Researcher: This site mixes an aromatic ring and a methionine with charged side chains, so an antibody has to cover greasy surface while giving the charges suitable partners. The target is a helix-turn-helix domain-containing protein from Nocardiopsaceae.

Target sequence: MRATAQLDPSGAAPDKTSLRQRSASQLWSVHETAAYLCVPEKTLYRWRYMETGPPSHRVGRYVRYVPDEVHAWVLQQP

Starting antibody Fv: VH: QVQLVQSGAEVKKPGASVKVSCKASGYNFTDYHIHWVRQAPGQGLEWMGYIQPLKGTAKYNEKFKGKATMTSDTSASTAYMELSSLRSDDTAVYYCARDEVHTLTPLYWGQGTTVTVSS VL: DIVMTQSPSTLSASVGDRVTITCKASQSVDDRLAWYQQKPGKAPKLLISDASTLQSGVPSRFSGSGSGTEFTLTISSLQPDDFATYFCQQHEDSPITFGQGTKLEIK

Computed backbone of the complex, before any changes:
Amino acid sequence: MRATAQLDPSGAAPDKTSLRQRSASQLWSVHETAAYLCVPEKTLYRWRYMETGPPSHRVGRYVRYVPDEVHAWVLQQP
Amino acid sequence: QVQLVQSGAEVKKPGASVKVSCKASGYNFTDYHIHWVRQAPGQGLEWMGYIQPLKGTAKYNEKFKGKATMTSDTSASTAYMELSSLRSDDTAVYYCARDEVHTLTPLYWGQGTTVTVSS
Amino acid sequence: DIVMTQSPSTLSASVGDRVTITCKASQSVDDRLAWYQQKPGKAPKLLISDASTLQSGVPSRFSGSGSGTEFTLTISSLQPDDFATYFCQQHEDSPITFGQGTKLEIK
């Protein structure tokens, strides 16, 4: 519920250049991570619940992803 | 519709063990965790842990490690909790409950299984 | 462990009264707080999730509020069916913990 119900602080729909710059300097929201992985946000919610998807972190009430950790996770997938 | 049906009441002597079952129906069993919660007579609710049927792994409240063992049988859509070395203060109603993905909050509850431990 | 403390332990009220039950957490649980109703001999019933989200089929006279460490459950106009024990529950941190309960007795 929380991951879908609240606006993330970033707010804006990122483009590909913006995502690369963010991966160097800032955390990703559930929305940004879903866009990067080309999966629905509900897939990230299910993965967090099942503890099977890319690593995620709670920062206050928000769920955030470290871009390098997401990239590393992708490289480990068959 | 989601339904959890638990095994019947048990009366045990101190030192014995008991295995409580929780049969789930109305959903894909491996899609959700099954929690175990106990309630001693006249007391509040105490979370014991959950089993994650997809992986077959359990997460325990530290208080119940060594006391409780949580397992599941996916072919029977059934979760189990075994209590070992029973003592009189293990007398309680034991509930299984399924949560929801986004809240991790028990929503669908079994009817409870009363375990009585007396000399 | 996050300790959840409810007040009062027992509450007597009349049909039609506005009733408030308080739950305090020993550390912040953000909004990861649920309220349950339990009648004798029955399993708990989830009333409210995420501090304020009313569950389907629960009468609108029930409401929840709060965040962080202090939460309230309010029944705006008490009905005979509301005679029960109420528990709060947090899922911010493991282990999941419940309040000790508030027994609501109808005069």
């Amino acid at each position: 519920m929380r991951a879908t119900a609240q606006l993330d602080p970033s707010g804006a729909a990122p483009d590909k250049t913006s995502l690369r710059q963010r991966s160097a300097s800032q955390l990703w929201s559930v929305h940004e991570t879903a866009a990067y992985l080309c999966v629905p946000e509900k897939t990230l919610y299910r993965w967090r619940y099942m503890e099977t998807g890319p690593p995620s972190h709670r920062v206050g009430r928000y769920v955030r992803y470290v871009p390098d950790e997401v990239h590393a996770w992708v490289l480990q997938q068959p | 519709q989601v339904q959890l049906v638990q095994s019947g009441a048990e009366v045990k002597k101190p030192g014995a063990s008991v295995k409580v079952s929780c049969k789930a129906s109305g959903y894909n069993f491996t899609d959700y965790h099954i929690h175990w919660v106990r309630q001693a007579p006249g007391q509040g609710l105490e979370w014991m842990g959950y089993i994650q049927p997809l992986k077959g792994t359990a997460k325990y409240n530290e208080k119940f490690k060594g006391k409780a063992t949580m397992t599941s049988d996916t072919s029977a859509s059934t979760a189990y909790m075994e209590l070992s070395s029973l003592r009189s203060d293990d007398t309680a109603v034991y509930y299984c409950a399924r949560d929801e993905v986004h809240t991790l909050t028990p929503l669908y509850w079994g009817q409870g299984t009363t375990v009585t431990v007396s000399s | 462990d996050i300790v959840m403390t409810q007040s009062p332990s027992t509450l007597s009220a009349s049909v039609g009264d506005r009733v408030t039950i308080t739950c305090k957490a020993s550390q912040s649980v953000d909004d990861r707080l649920a309220w349950y109703q339990q009648k004798p001999g029955k399993a708990p019933k989830l009333l409210i999730s995420d501090a304020s989200t009313l569950q389907s089929g629960v009468p609108s006279r029930f409401s929840g509020s709060g965040s962080g460490t202090e939460f309230t459950l309010t029944i705006s106009s008490l009905q005979p069916d509301d005679f029960a024990t109420y528990f709060c529950q947090q899922h911010e941190d493991s282990p999941i913990t419940f309040g000790q309960g508030t027994k609501l007795e109808i005069k």

With each chain numbered sequentially, how do they meet?

Modeller: All structures and outcomes here are predictions, untested by experiment. Heavy-chain Y32, H33, D99, V101 and L104 gather around target Y49, and heavy-chain L54 rests on target M50. Light-chain E92 pairs with target R58, and light-chain D30 and D31 with target R2.

Researcher: What does heavy-chain L54R do in CDR-H2?

Modeller: Computed binding stays about level. Arginine lies against target M50 as leucine does, so its aliphatic stem may serve equally well. The parent sequence keeps leucine.

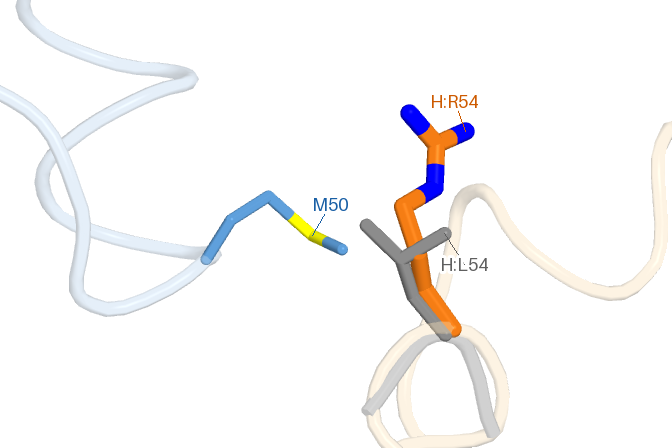
Heavy-chain L54R beside target M50, with the old side chain gray, the new one orange and the target blue. Dashes in these pictures mark polar contacts in a single prediction; the text counts only contacts that most of the models share.

Researcher: And heavy-chain T103K, in CDR-H3?

Modeller: There is little change in computed binding. Neither side chain has a lasting target contact. Heavy-chain V101 loses touch with target Y45 at no evident cost, and the mutation is not kept.

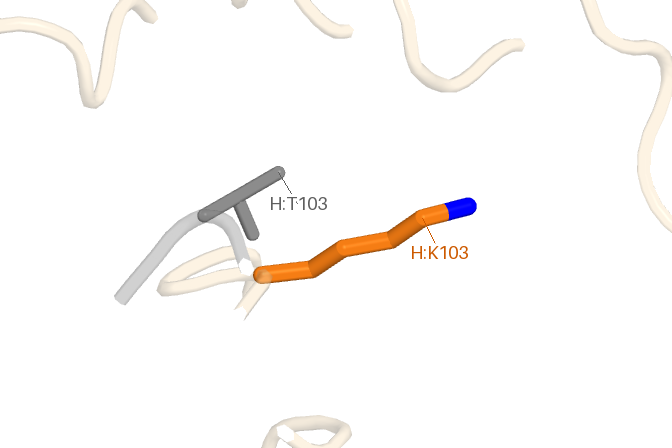
Heavy-chain T103K, with no target residue near enough to draw.

Researcher: What about heavy-chain H33K/D99Q/H102D with light-chain E92W?

Modeller: Computed binding goes up, and this design becomes the parent sequence. In CDR-H1, K33 preserves histidine's hydrogen bonds and packing with target Y49 and adds a salt bridge to target E51. Heavy-chain Q99 still lies against Y49, now hydrogen bonding through its backbone, while position 102 has no stable contact before or after. In CDR-L3, W92 trades the salt bridge to target R58 for a backbone hydrogen bond and spreads its ring over target R58, G60 and R61.

The pose shifts too. Heavy-chain Y50 gains a hydrogen bond to target E51, and light-chain D93 takes over pairing with R58, although some packing on target Y45, Y49 and R61 is lost elsewhere. No single mutation can be given the credit.

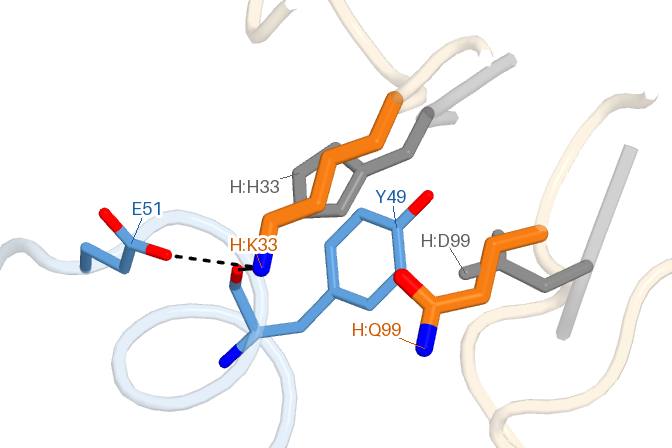
Heavy-chain H33K/D99Q with target Y49 and E51.

Researcher: How does heavy-chain Y32F, in CDR-H1, fare?

Modeller: It sends computed binding sharply down, leaving no reliable pose, and is dropped. Tyrosine only grazes target R46 and Y49 in the parent sequence, so the contacts do not explain why losing its hydroxyl costs so much.

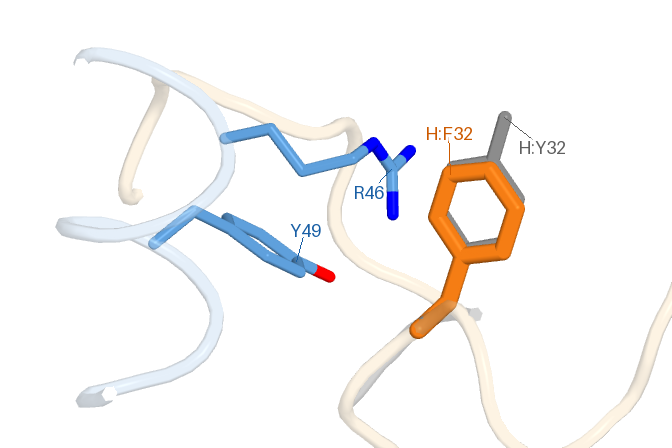
Heavy-chain Y32F laid onto the earlier pose, with target R46 and Y49.

Researcher: What follows from heavy-chain Y32M/Y50R/L54F/V101D?

Modeller: Computed binding goes far down, and the parent sequence stands. The antibody cannot be placed with confidence. The mutations remove the tyrosine that bonds to target E51 and put a charge where valine meets target R46 and Y49. Either could hurt, but their effects cannot be separated from the changes at 32 and 54.

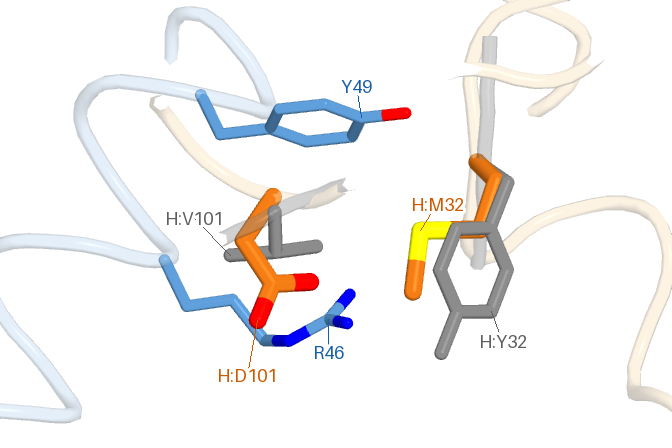
Heavy-chain Y32M/V101D laid onto the earlier pose, with target R46 and Y49.

Researcher: What does heavy-chain T103K do on this parent sequence?

Modeller: Here computed binding drops steeply, so threonine stays. It has no persistent target contact, and the lysine design has no trustworthy pose, leaving the cause unclear. A mutation tolerated in one background can be costly in another.

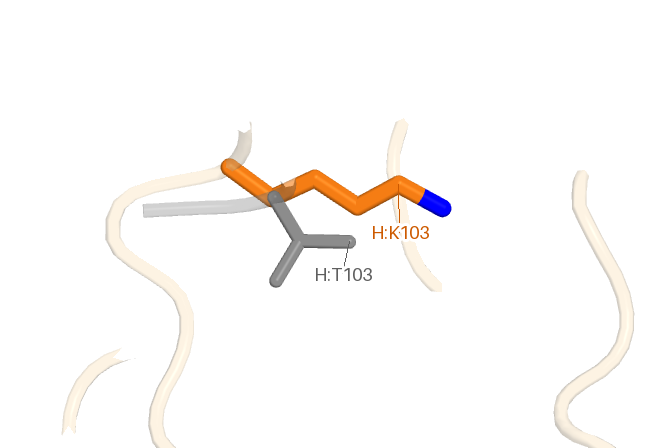
Heavy-chain T103K, with no target residue within drawing range.

Researcher: And heavy-chain E100L, in the same loop?

Modeller: Computed binding falls a long way, and the mutation is discarded. Glutamate only brushes target Y49, and the leucine design's pose is uncertain, so direct contacts offer no explanation.

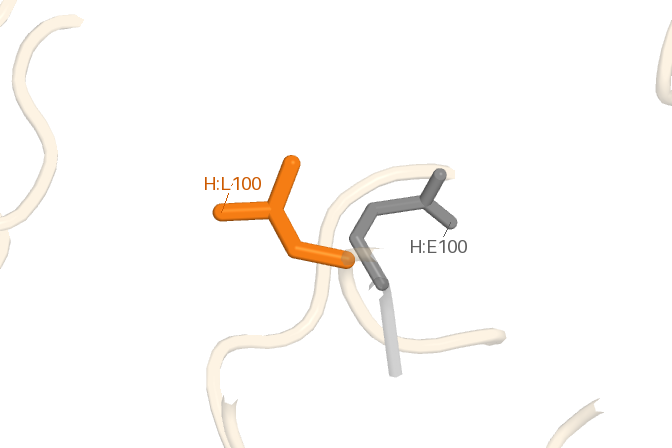
Heavy-chain E100L laid onto the earlier pose, with no target residue close enough to show.

Researcher: What about heavy-chain K33L/Y50S/Q99I with light-chain R32Y?

Modeller: This design takes computed binding far down and is set aside without a dependable pose. It replaces both polar partners of target E51, heavy-chain K33 and Y50, which plausibly contributes. However, heavy-chain Q99 against target Y49 also changes, as does light-chain R32, which has no regular contact.

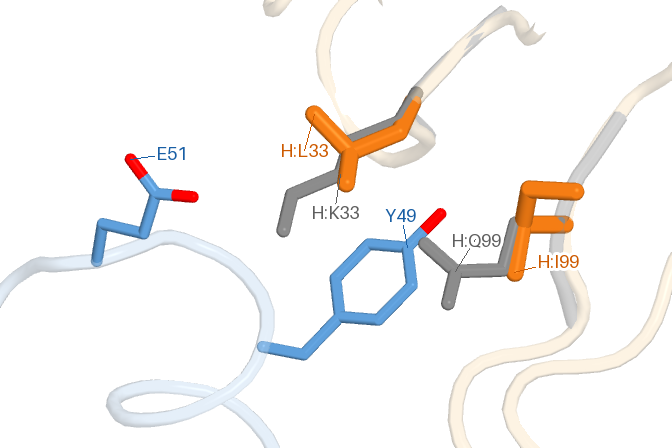
Heavy-chain K33L/Q99I laid onto the earlier pose, with target Y49 and E51.

Researcher: How does light-chain W92Y compare?

Modeller: Computed binding goes down heavily, so tryptophan remains. No convincing pose emerges. Tyrosine's smaller ring may be unable to reproduce the indole's coverage of target R58, G60 and R61.

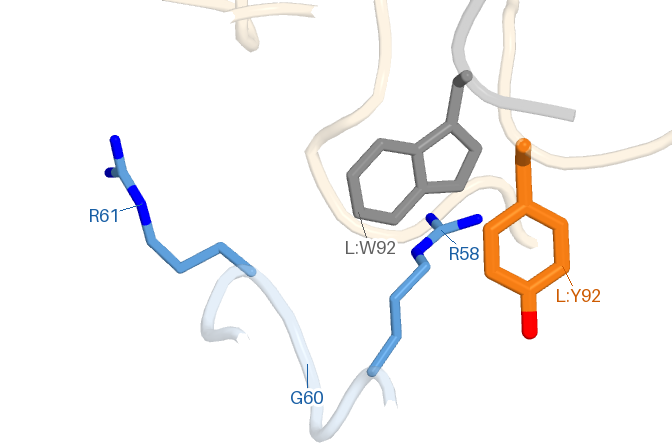
Light-chain W92Y with target R58, G60 and R61.

Researcher: What happens with heavy-chain Q52L, in CDR-H2?

Modeller: Computed binding goes up, and L52 joins the parent sequence. Glutamine's hydrogen bond to the backbone of target M50 gives way to leucine packing against M50 and E51. The pose moves, bringing heavy-chain Y50 against target E51 and light-chain D30 against target R61. Nonpolar contact seems to suit this spot better than a hydrogen bond that must compete with water.

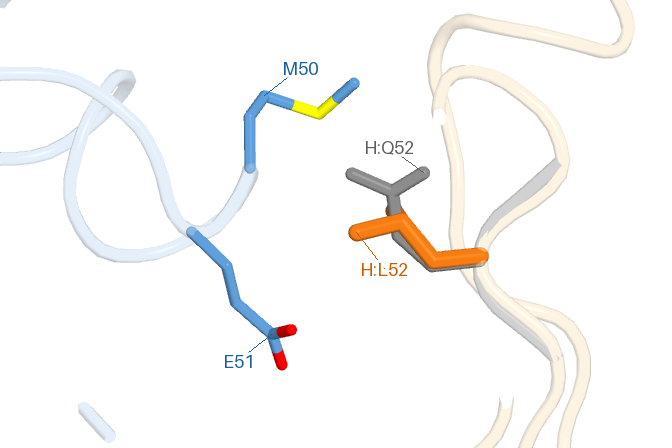
Heavy-chain Q52L with target M50 and E51, the old binder laid onto the new pose.

Researcher: And heavy-chain L54Y?

Modeller: It raises computed binding and is carried forward. Tyrosine covers target M50 as leucine does, and neighboring heavy-chain K55 gains packing against target E51. Aromatic rings often pair well with methionine sulfur, which may explain a gain that arginine does not deliver in the starting background.

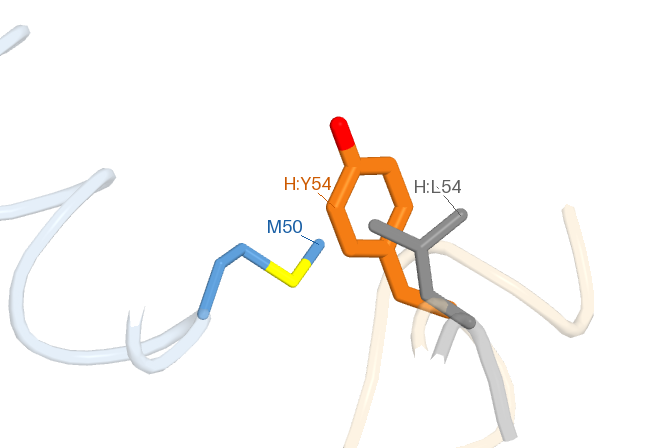
Heavy-chain L54Y beside target M50.

Researcher: What about heavy-chain D31F/Q99Y with light-chain D30H/W92E?

Modeller: Computed binding goes down sharply, and none of these is kept. In the parent sequence, heavy-chain D31 forms a salt bridge with target R46, and light-chain D30 with target R61. Both bridges vanish, as does the packing of heavy-chain position 99 on target Y49. Light-chain E92 pairs with target R58, but tryptophan's broad coverage goes, light-chain D93 loses its bridge, and light-chain R32 brings a like charge near R58. The damage may well be shared.

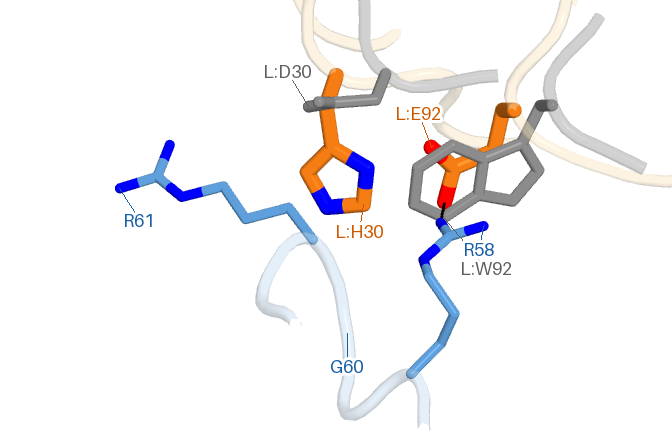
Light-chain D30H/W92E with target R58, G60 and R61.

Researcher: What does heavy-chain Y32F do in the present background?

Modeller: Computed binding is essentially unchanged, and tyrosine stays. Either ring only skims target Y49 and M50, and a new hydrogen bond from light-chain H91 to target R2 brings no clear benefit. The earlier penalty apparently depends on the surrounding sequence.

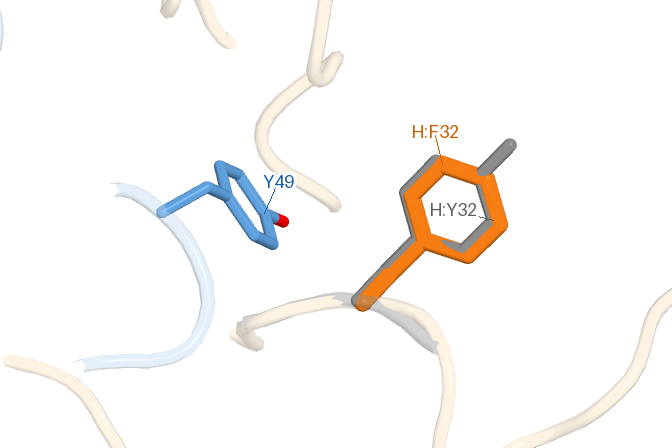
Heavy-chain Y32F with target Y49, the old binder laid onto the new pose.

Researcher: And heavy-chain D31F alone, in CDR-H1?

Modeller: Computed binding goes down, so aspartate is retained. Phenylalanine keeps the backbone hydrogen bond to target R46 and reaches target M50, but gives up the salt bridge to R46. The charge pair appears to be worth more than the added packing.

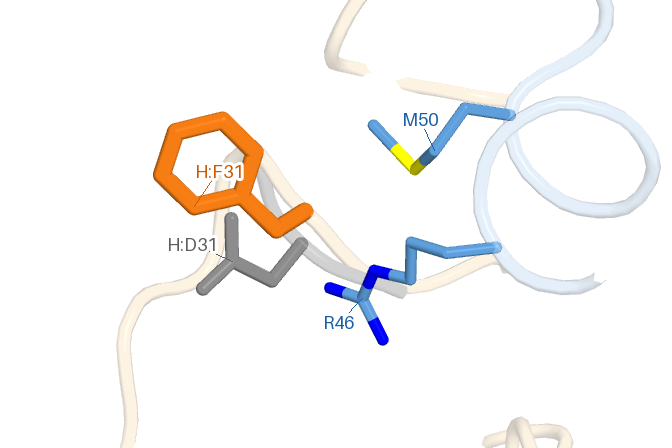
Heavy-chain D31F with target R46 and M50, the old binder laid onto the new pose.

Researcher: How about heavy-chain D31A/L52I/E100D with light-chain D30G?

Modeller: The result is a large fall in computed binding, with no credible pose, and the parent sequence holds. Removing the acidic partners of target R46 and R61 is a plausible cause. Altered branching at heavy-chain 52, beside target M50 and E51, or the shorter acid at 100 could also matter.

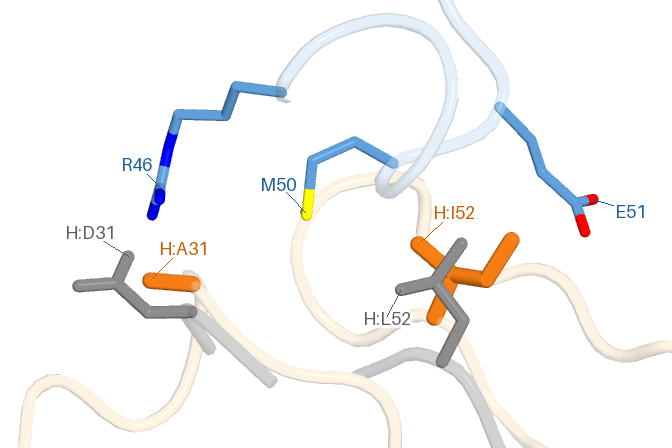
Heavy-chain D31A/L52I with target R46, M50 and E51.

Researcher: What does the reversion heavy-chain Q99D do?

Modeller: Computed binding barely moves, and glutamine stays. Both residues pack against target Y49 and hydrogen bond to it, although with aspartate, heavy-chain K33 loses its packing on target E51. This suggests that D99Q is not the main source of the earlier combined gain, though the background now differs.

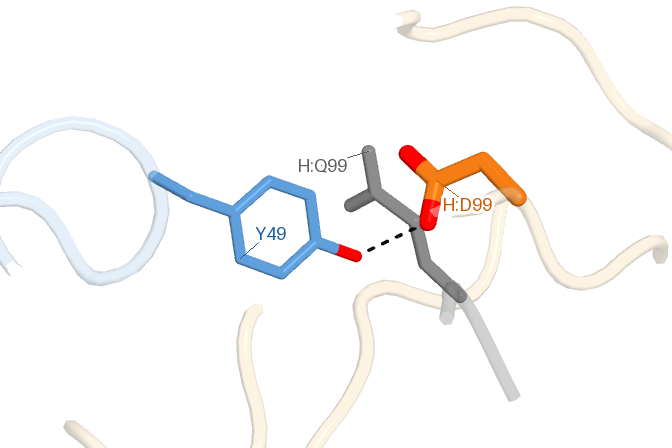
Heavy-chain Q99D beside target Y49.

Researcher: And heavy-chain Y50S alone, in CDR-H2?

Modeller: That brings computed binding down, and it is not adopted. The short serine loses tyrosine's hydrogen bond and packing with target E51, and heavy-chain K33 also stops packing there. Heavy-chain K59 gains a salt bridge to E51, which apparently does not compensate.

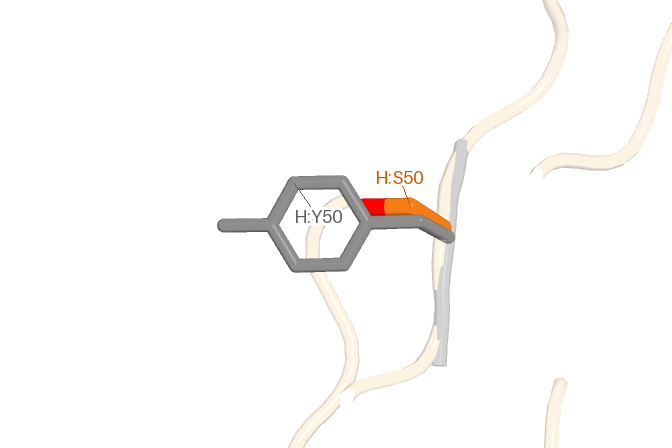
Heavy-chain Y50S, the old binder laid onto the new pose, with no target residue near enough to draw.

Researcher: Which design is best overall?

Modeller: It carries heavy-chain H33K/Q52L/L54Y/D99Q/H102D and light-chain E92W. Its computed binding is far above the start, with moderate confidence in the predicted interface.

Its sequence: VH: QVQLVQSGAEVKKPGASVKVSCKASGYNFTDYKIHWVRQAPGQGLEWMGYILPYKGTAKYNEKFKGKATMTSDTSASTAYMELSSLRSDDTAVYYCARQEVDTLTPLYWGQGTTVTVSS VL: DIVMTQSPSTLSASVGDRVTITCKASQSVDDRLAWYQQKPGKAPKLLISDASTLQSGVPSRFSGSGSGTEFTLTISSLQPDDFATYFCQQHWDSPITFGQGTKLEIK

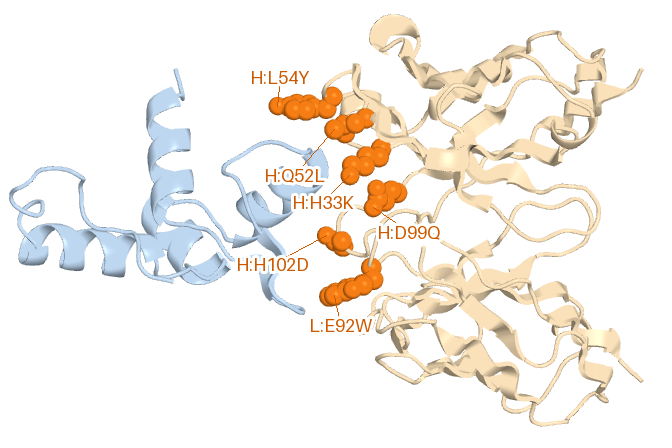
The whole final complex, with the target pale blue, the binder pale orange and side chains that differ from the start as orange spheres.

Researcher: So what does this target want from a binder?

Modeller: The predictions favor close packing around target Y49 and M50, bordered by matched charges. Heavy-chain K33, V101 and L104 surround Y49, along with either glutamine or aspartate at 99. M50 suits leucine at heavy-chain 52 and tyrosine at 54, each supported by a single mutation. Target E51 is served by the positive charge of heavy-chain K33 and the ring and hydroxyl of heavy-chain Y50.

For the target's arginines, the favored design offers acids: heavy-chain D31 for R46, light-chain D93 for R58 and light-chain D30 for R61, though only D31 is changed on its own. A broad tryptophan at light-chain 92 covers target R58, G60 and R61.

The predictions argue against shrinking that tryptophan or heavy-chain Y50, and against trading the R46 salt bridge for a greasy contact. Heavy-chain 32, 100 and 103 also call for caution: they make little or no target contact, yet in some backgrounds changing them sharply lowers computed binding.